# Shaping a nanobody against a phage ABA sandwich domain

A phenylalanine sits at the end of a short strand, offering a binder both an aromatic ring and a backbone to hydrogen-bond with. It belongs to our target, a phage ABA sandwich domain-containing protein from Thermococcaceae, and nearby helices complete the site.

Target: MNELFEKIREEFGIEIKGKKDMTNAWKLVEMLEEKGWVVYIITAKGRKQVDAWHPNFGSLFAQFGENPDFGSVLEGICNVALLVRELEKHGKV

Starting nanobody: DVQLVESGGGLVQAGGSLRVSCAASGRTFSINAMGWFRQAPGKEREFVAAINLSGGSTYYADSVKGRFTISRDSAKNTVYLQMNSLKPEDTAVYYCAAGAEYYDTSGRLRSIYLYWGQGTQVTVSS

The predicted pose of the binder on its target:
Amino acid sequence: MNELFEKIREEFGIEIKGKKDMTNAWKLVEMLEEKGWVVYIITAKGRKQVDAWHPNFGSLFAQFGENPDFGSVLEGICNVALLVRELEKHGKV
Amino acid sequence: DVQLVESGGGLVQAGGSLRVSCAASGRTFSINAMGWFRQAPGKEREFVAAINLSGGSTYYADSVKGRFTISRDSAKNTVYLQMNSLKPEDTAVYYCAAGAEYYDTSGRLRSIYLYWGQGTQVTVSS
């Protein structure tokens, strides 16, 4: 958890202050929107999923298959944002 | 960046078993897929197996289905390839790779591998 938030700060300059800091995590969603990604979120009992879709690339996703509890929507947002950033660094988006 | 280090390669008799490991370090939250590829001398690198790090789904090349098993230890950021019933044609350098699994604009499941290890030699003798 702390390692994930450290990487978010390194990559985006956003300090997530805890597992429930949706205010700062939502800044990542807004950044993805500005880059042309559509973010959609599923939150249900036993299922947390965050996807990011871009018309020129397709869908990235963060979900758990065998253990479908992803933990939190906040973690899903962080993971998808990092995947997008990594693809950008390698010239794939 | 993500660093990948393979280990566990070696010499084994045909019909034998071997387990190779790949330890990932660095920005591992920036990847959601890991896989194994292999390259024999004079041949192109070919896909062997992959695992999705979010859901644990696994994928295998037809040539290894039923003989090889990919798995992960999420606590250690390590992926394993258990290779059973080994054949001389399995002889190759085995490379660990990491990147992203995604659905392309046609809805097909795809992978992009961004990081590669240095490889570990597996030699299967008759």

All structures and binding effects here are predictions, and none of these nanobodies has been made or tested. Numbering runs sequentially along each chain rather than following an antibody scheme. Mutations are always in the nanobody, and target residues are labelled as such. Each round mutates the reference, meaning the best design so far.

## The strand and the helical face

Round 1 combines G55R, A100Q and Y103F. G55 in CDR2 grazes target F64 and G65. In CDR3, A100 rests on target L83, while Y103 pairs backbones with target S59 and lies against F61. Predicted binding is much weaker, with no reliable pose. Polar glutamine may suit the leucine poorly, though any of the three could be responsible.

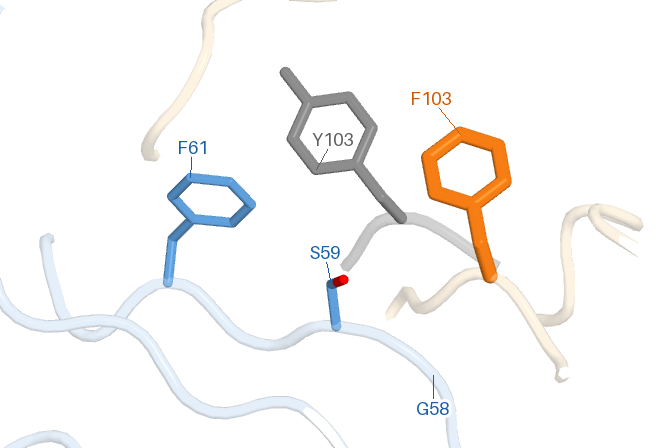
Y103F beside target S59 and F61, with the old side chain gray, the new one orange and target residues blue. Here and below, any dashes link polar atoms that lie close in one sampled model; the text follows the consensus of the predictions, so the two can differ.

Round 2 tries F29Y, E101L and Y102V. F29 in CDR1 nestles among target E3, L4, K7 and L82, Y102 touches target F57, and E101 has no stable partner. Modelled binding falls sharply and the placement becomes uncertain. Valine may be too short to replace the ring at 102.

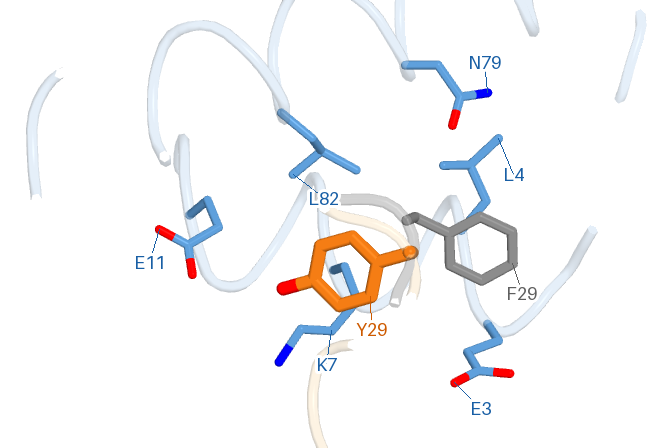
F29Y among target E3, L4, K7 and L82.

In round 3, R27K, S54D and Y102R alter residues touching target K7, Q63 and F57, respectively. The result is far weaker predicted binding, without a dependable pose. Two neutral contact residues become charged, which could make them costly to bury.

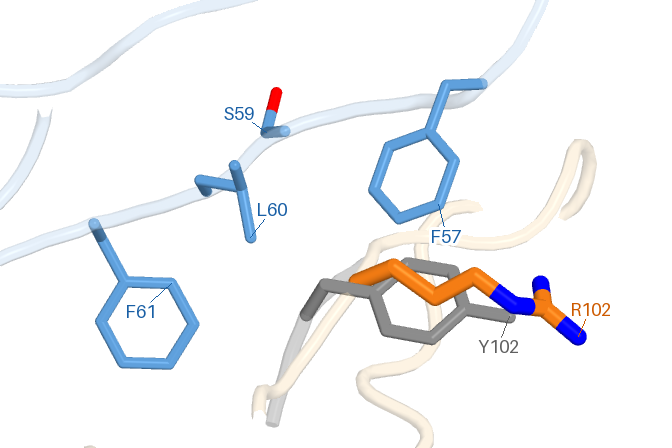
Y102R near target F57 and L60, overlaid on the reference pose.

Round 4 brings F29W, L109F and Y115K. Besides F29's helical contacts, this involves Y115, which hydrogen-bonds to target E86 and leans on H90; L109 has no regular contact. Predicted binding drops steeply, and no clear pose emerges. Tryptophan may crowd the space at 29, or lysine may replace Y115's ring poorly.

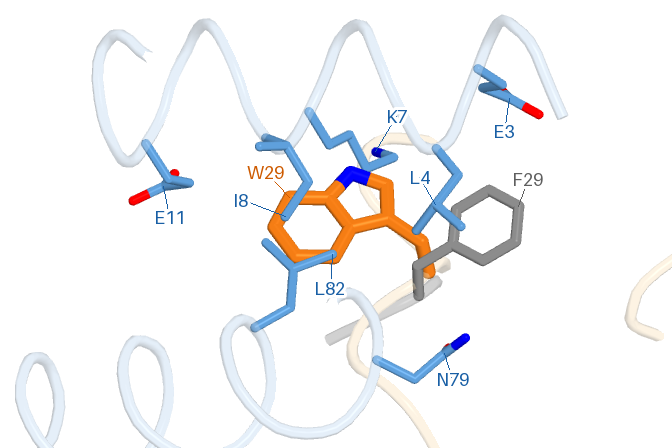
F29W near target L4, K7 and L82, overlaid on the reference pose.

Round 5 makes F29S, I31T and L114R. F29 lies on the helices, L114 meets target H90, and I31 has no consistent partner. Computed binding is much weaker, with the pose unresolved. All three swaps make hydrophobic side chains more polar, plausibly giving up useful packing.

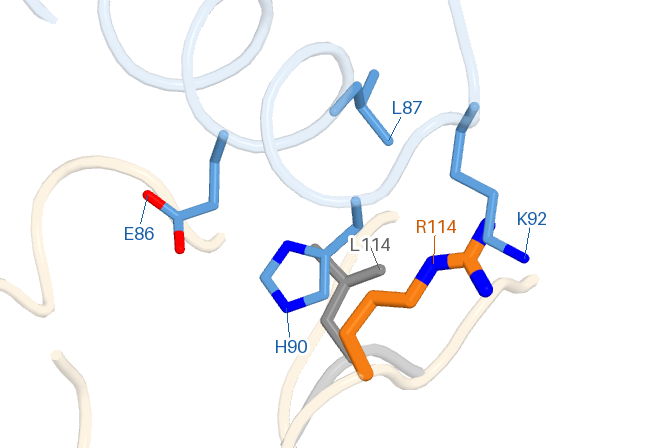
L114R near target E86 and H90, overlaid on the reference pose.

Round 6 joins F29S to G55D, at the edge of target F64, and T105I, where threonine touches target F57. Again predicted binding is far weaker and no pose is trustworthy. Losing F29's ring is a suspect shared with round 5.

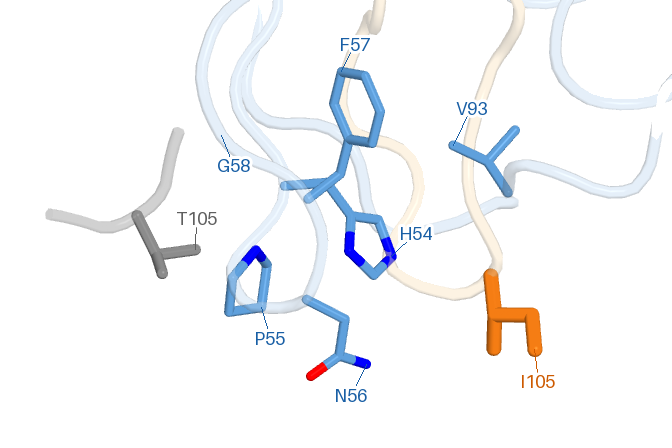
T105I near target N56 and F57, overlaid on the reference pose.

## The CDR3 aromatics and their neighbors

Round 7 tests F29A, S30A and Y103F. S30 brushes target L82 and L83, while the two rings cover the helices and target F61. Expected binding weakens greatly, leaving no convincing pose. Alanine probably cannot fill the space F29 occupies.

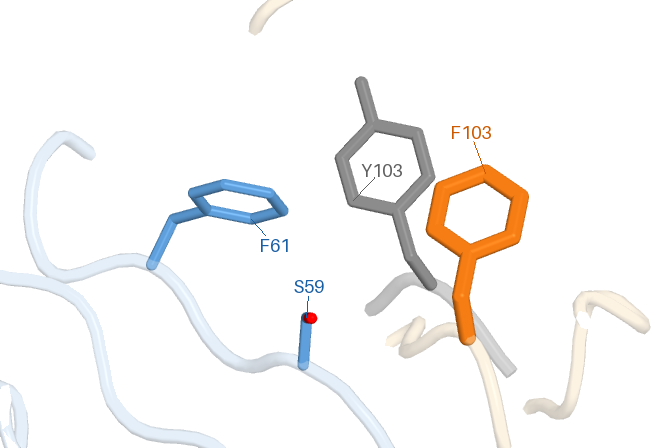
Y103F with target S59 and F61.

Round 8 introduces Y102H, Y103W and L114I, at residues resting on target F57, F61 and H90, respectively. Binding is predicted to be much weaker, and the nanobody finds no settled position. The swaps preserve broad chemical character, so shape may matter here.

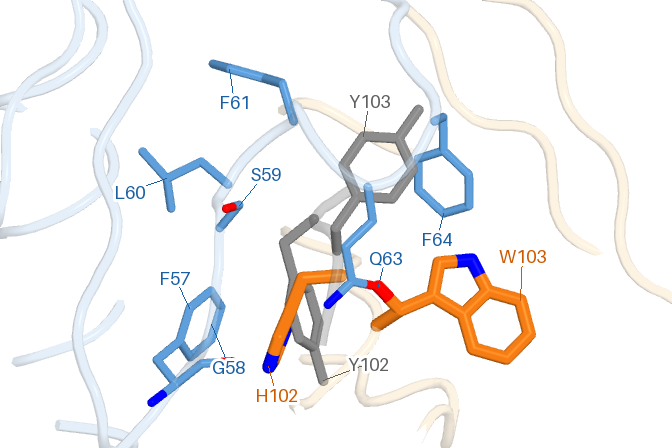
Y102H and Y103W along target F57, S59 and F61.

Round 9 carries S30N, Y103F and L109V. Of the original residues, only Y103 makes substantial contact, with target S59 and F61. Predicted binding is far weaker, again without a reliable pose. Y103F has now appeared in three such variants, hinting that the hydroxyl matters, although the backbone pairing does not explain why.

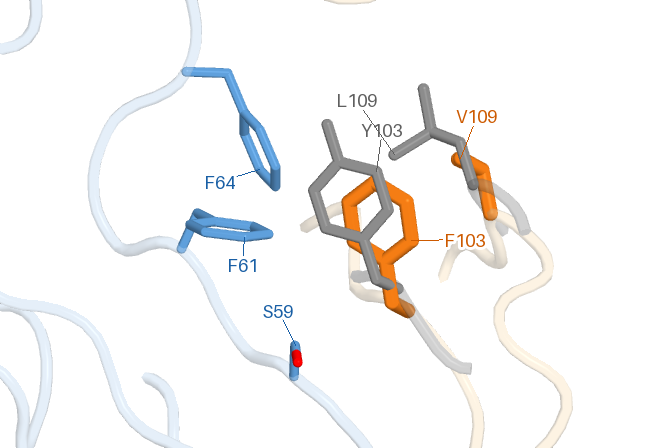
Y103F and L109V, with target S59, F61 and F64.

Round 10 combines N52Y, A100I and Y102W. N52 in CDR2 has no lasting contact, A100 sits on target L83, and Y102 on target F57. Predicted binding is stronger, and this becomes the reference.

The pose shifts. Y52 lies against target F61 and hydrogen-bonds to its backbone, and I100 meets target E86. W102 reaches target L60 and L87 and hydrogen-bonds to the backbone of F57. Elsewhere, T105 moves from target F57 to N56, I112 trades target K92 for H90, and R27 stops packing on target K7. The larger side chains probably cover hydrophobic surface better, but none can be credited alone.

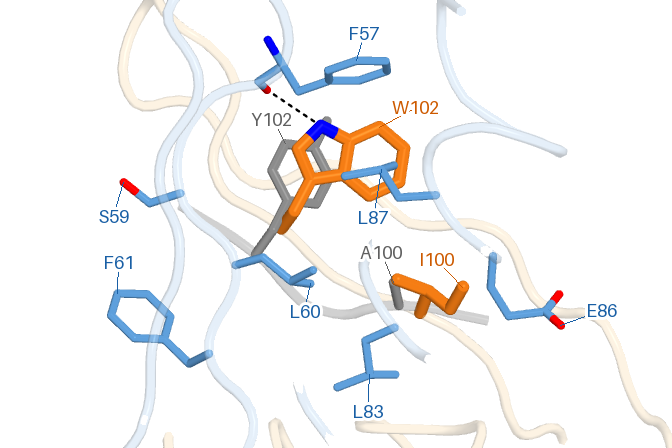
Y102W and A100I beside target F57, L60, E86 and L87.

Round 11 applies F29I, Y52W and W102V to rings that contact the target's helices, its F61, and its L60 and L87, respectively. Modelled binding is much weaker, with no credible pose. As in round 2, valine at 102 may leave too much surface uncovered.

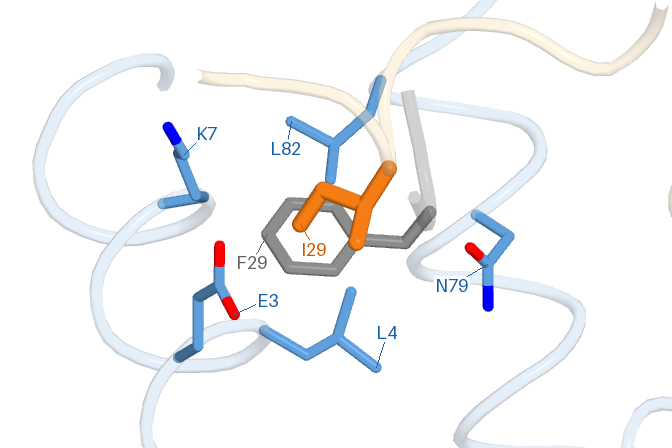
F29I among target L4, K7 and L82.

## CDR1, CDR2 and the loop beyond the strand

Round 12 tries F29S, S54Y and T105S. F29 holds its helical patch, S54 touches target F61 and Q63, and T105 touches target N56. Predicted binding is weaker. Both new serines only skim the target, and N32 loses its hydrogen bond to the backbone of target F61. Y54 meets target F61, P68, F70 and L83 and hydrogen-bonds to N79, while R27 gains a salt bridge with target E11. These gains apparently fall short of the losses.

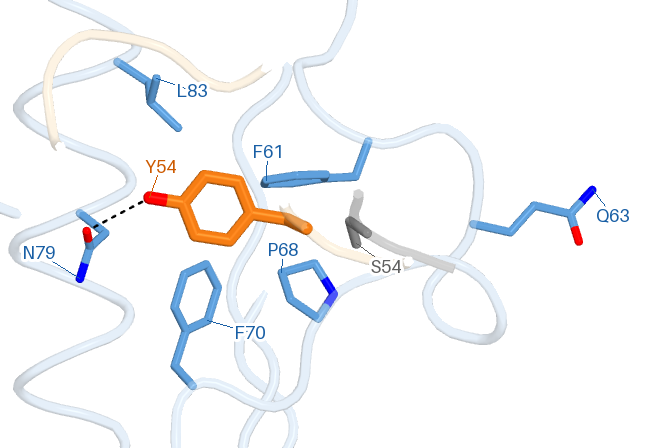
S54Y with target F61, P68, F70 and N79.

Round 13 makes T28S, S30W and L53F. T28 and L53 both rest on target F64, and S30 grazes target L83 and E86. Computed binding weakens sharply. W30 reaches target K7 and E86, but S28 and F53 have no steady partner, and Y52 stops packing on target F61. Uncovering those two target rings may be the cost.

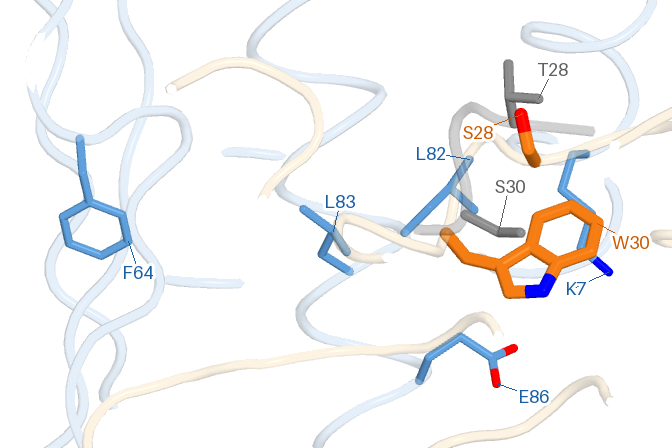
S30W and T28S, with target K7, F64 and E86.

Round 14 changes CDR1 with R27I, I31V and N32G. R27 sits near the like-charged target K7, I31 touches target F64, and N32 bonds to target F61's backbone while contacting L83. The prediction is much weaker binding. The pose moves, I27 and V31 make no stable contact, and F29 and Y52 both lose packing. Glycine lacks the amide side chain, which may have helped position the loop.

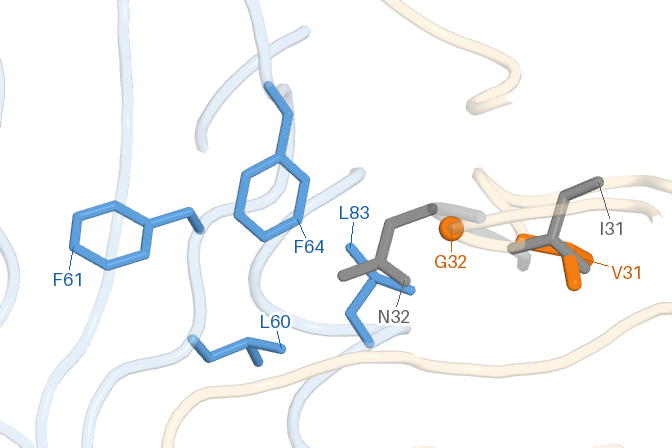
N32G and I31V near target F61, F64 and L83.

Round 15 combines R27Q, G55D and E101L. R27 is close to target K7, G55 has no regular partner, and E101 brushes target L60. Predicted binding comes out stronger, making this the new reference.

Q27 has no steady contact, while D55 and L101 only graze target F64 and L60. I100 adds target L83 and L87, and W102 exchanges its hydrogen bond to target F57 for packing. Relief of repulsion from target K7 may help, but round 14 also removed that charge. G55D and E101L likewise appeared in earlier, poorer variants, so context seems important.

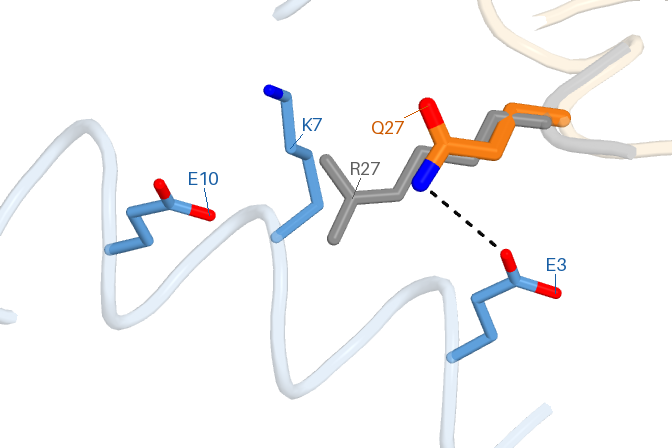
R27Q near target E3, K7 and E10.

## The hydrophobic center and its rim

Round 16 tests Y52R, I100Y and T105I. Y52 lies on target F61, I100 on target L83, E86 and L87, and T105 on target N56 and F57. Predicted binding falls a long way, and no pose is dependable. Tyrosine may be too bulky at 100, and arginine may cover the target's ring less well.

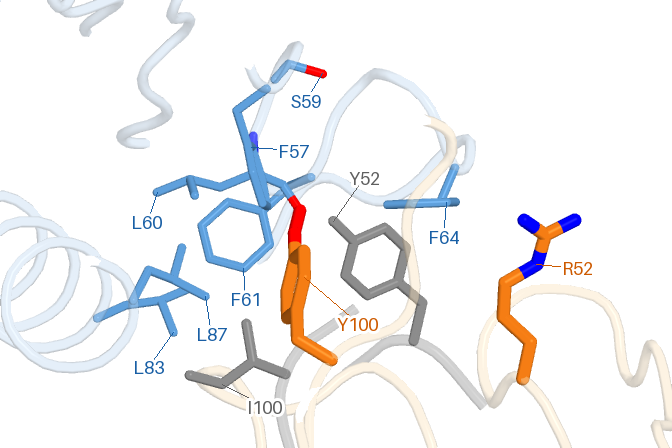
I100Y and Y52R, with target F61, L83 and L87.

Round 17 brings F29R, S30V and I112H. F29 has its helical contacts plus a backbone hydrogen bond to target N79, S30 brushes target L83, and I112 touches target H90. Expected binding is far weaker. R29 forms a salt bridge with target E75 and bonds to N79, but leaves E3, K7 and L82. V30 meets target E86 and H112 keeps target H90, while I100 and W102 lose some packing. New polar contacts seem a poor trade for the ring.

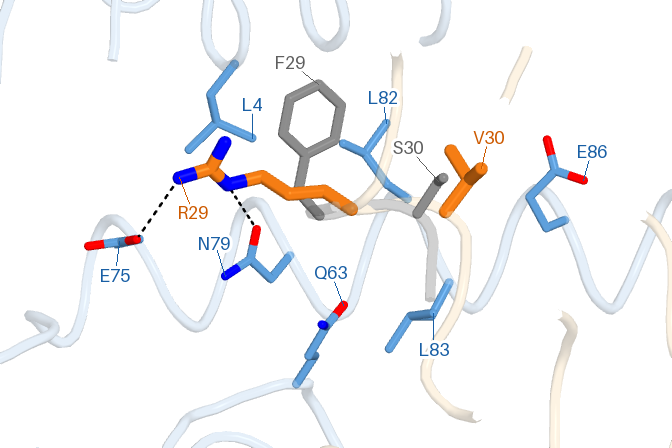
F29R and S30V, with target E75, N79 and E86.

Round 18 makes L53M, S54T and I100L. L53 touches target Q63, S54 target F64, and I100 target L83, E86 and L87. Binding is modelled as much weaker. M53 moves to target F64, T54 to target F61, and L100 misses target L83. W102 regains its hydrogen bond, but it and T105 stop packing on target F57. Isoleucine's branching may fit better, though the contacts only partly explain so large a drop.

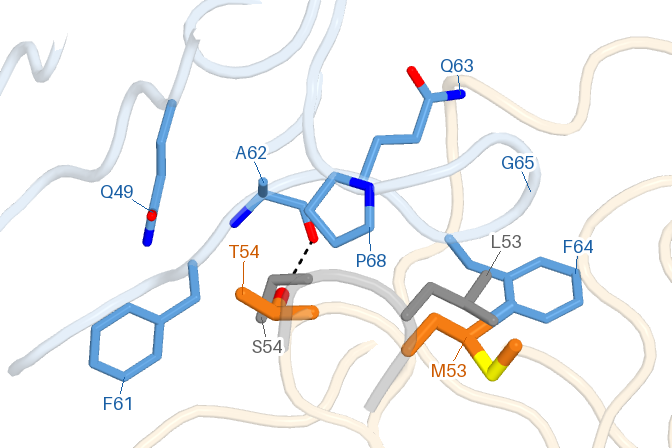
S54T and L53M beside target F61, Q63 and F64.

## What the target asks for

The best design comes from round 15 and carries R27Q, N52Y, G55D, A100I, E101L and Y102W. Its predicted binding is much stronger than the starting nanobody's, with moderate confidence in the modelled interface.

Final nanobody: DVQLVESGGGLVQAGGSLRVSCAASGQTFSINAMGWFRQAPGKEREFVAAIYLSDGSTYYADSVKGRFTISRDSAKNTVYLQMNSLKPEDTAVYYCAAGILWYDTSGRLRSIYLYWGQGTQVTVSS

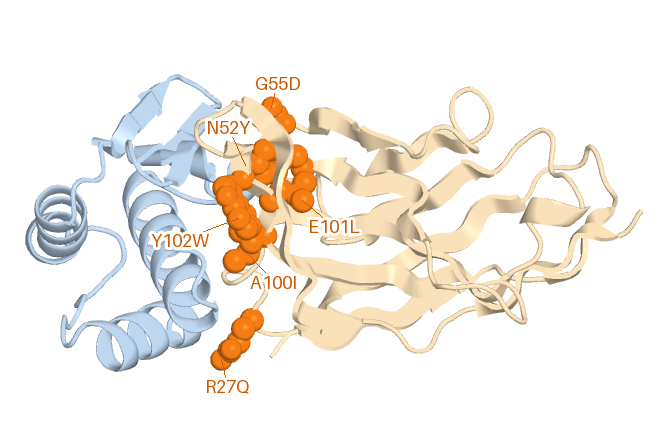
The final complex, with the target pale blue, the nanobody pale orange and mutated side chains as orange spheres.

The predictions favor phenylalanine at 29 against target L4, K7 and L82, isoleucine at 100 on target L83, E86 and L87, and tryptophan at 102 across target F57, L60 and L87. Around target F61 they favor tyrosines at 52 and 103, with N32 bonding to its backbone and Y103 pairing with target S59. At the rim, L53 and S54 meet target Q63 and F64, T105 covers target N56 and F57, and hydrophobic I112 and L114 rest on target H90.

Because mutations always came in threes, these preferences remain inferences. The predictions argue against replacing F29 or Y103, putting small or charged residues at 102, removing N32's side chain, or assuming that a similar side chain will fit equally well.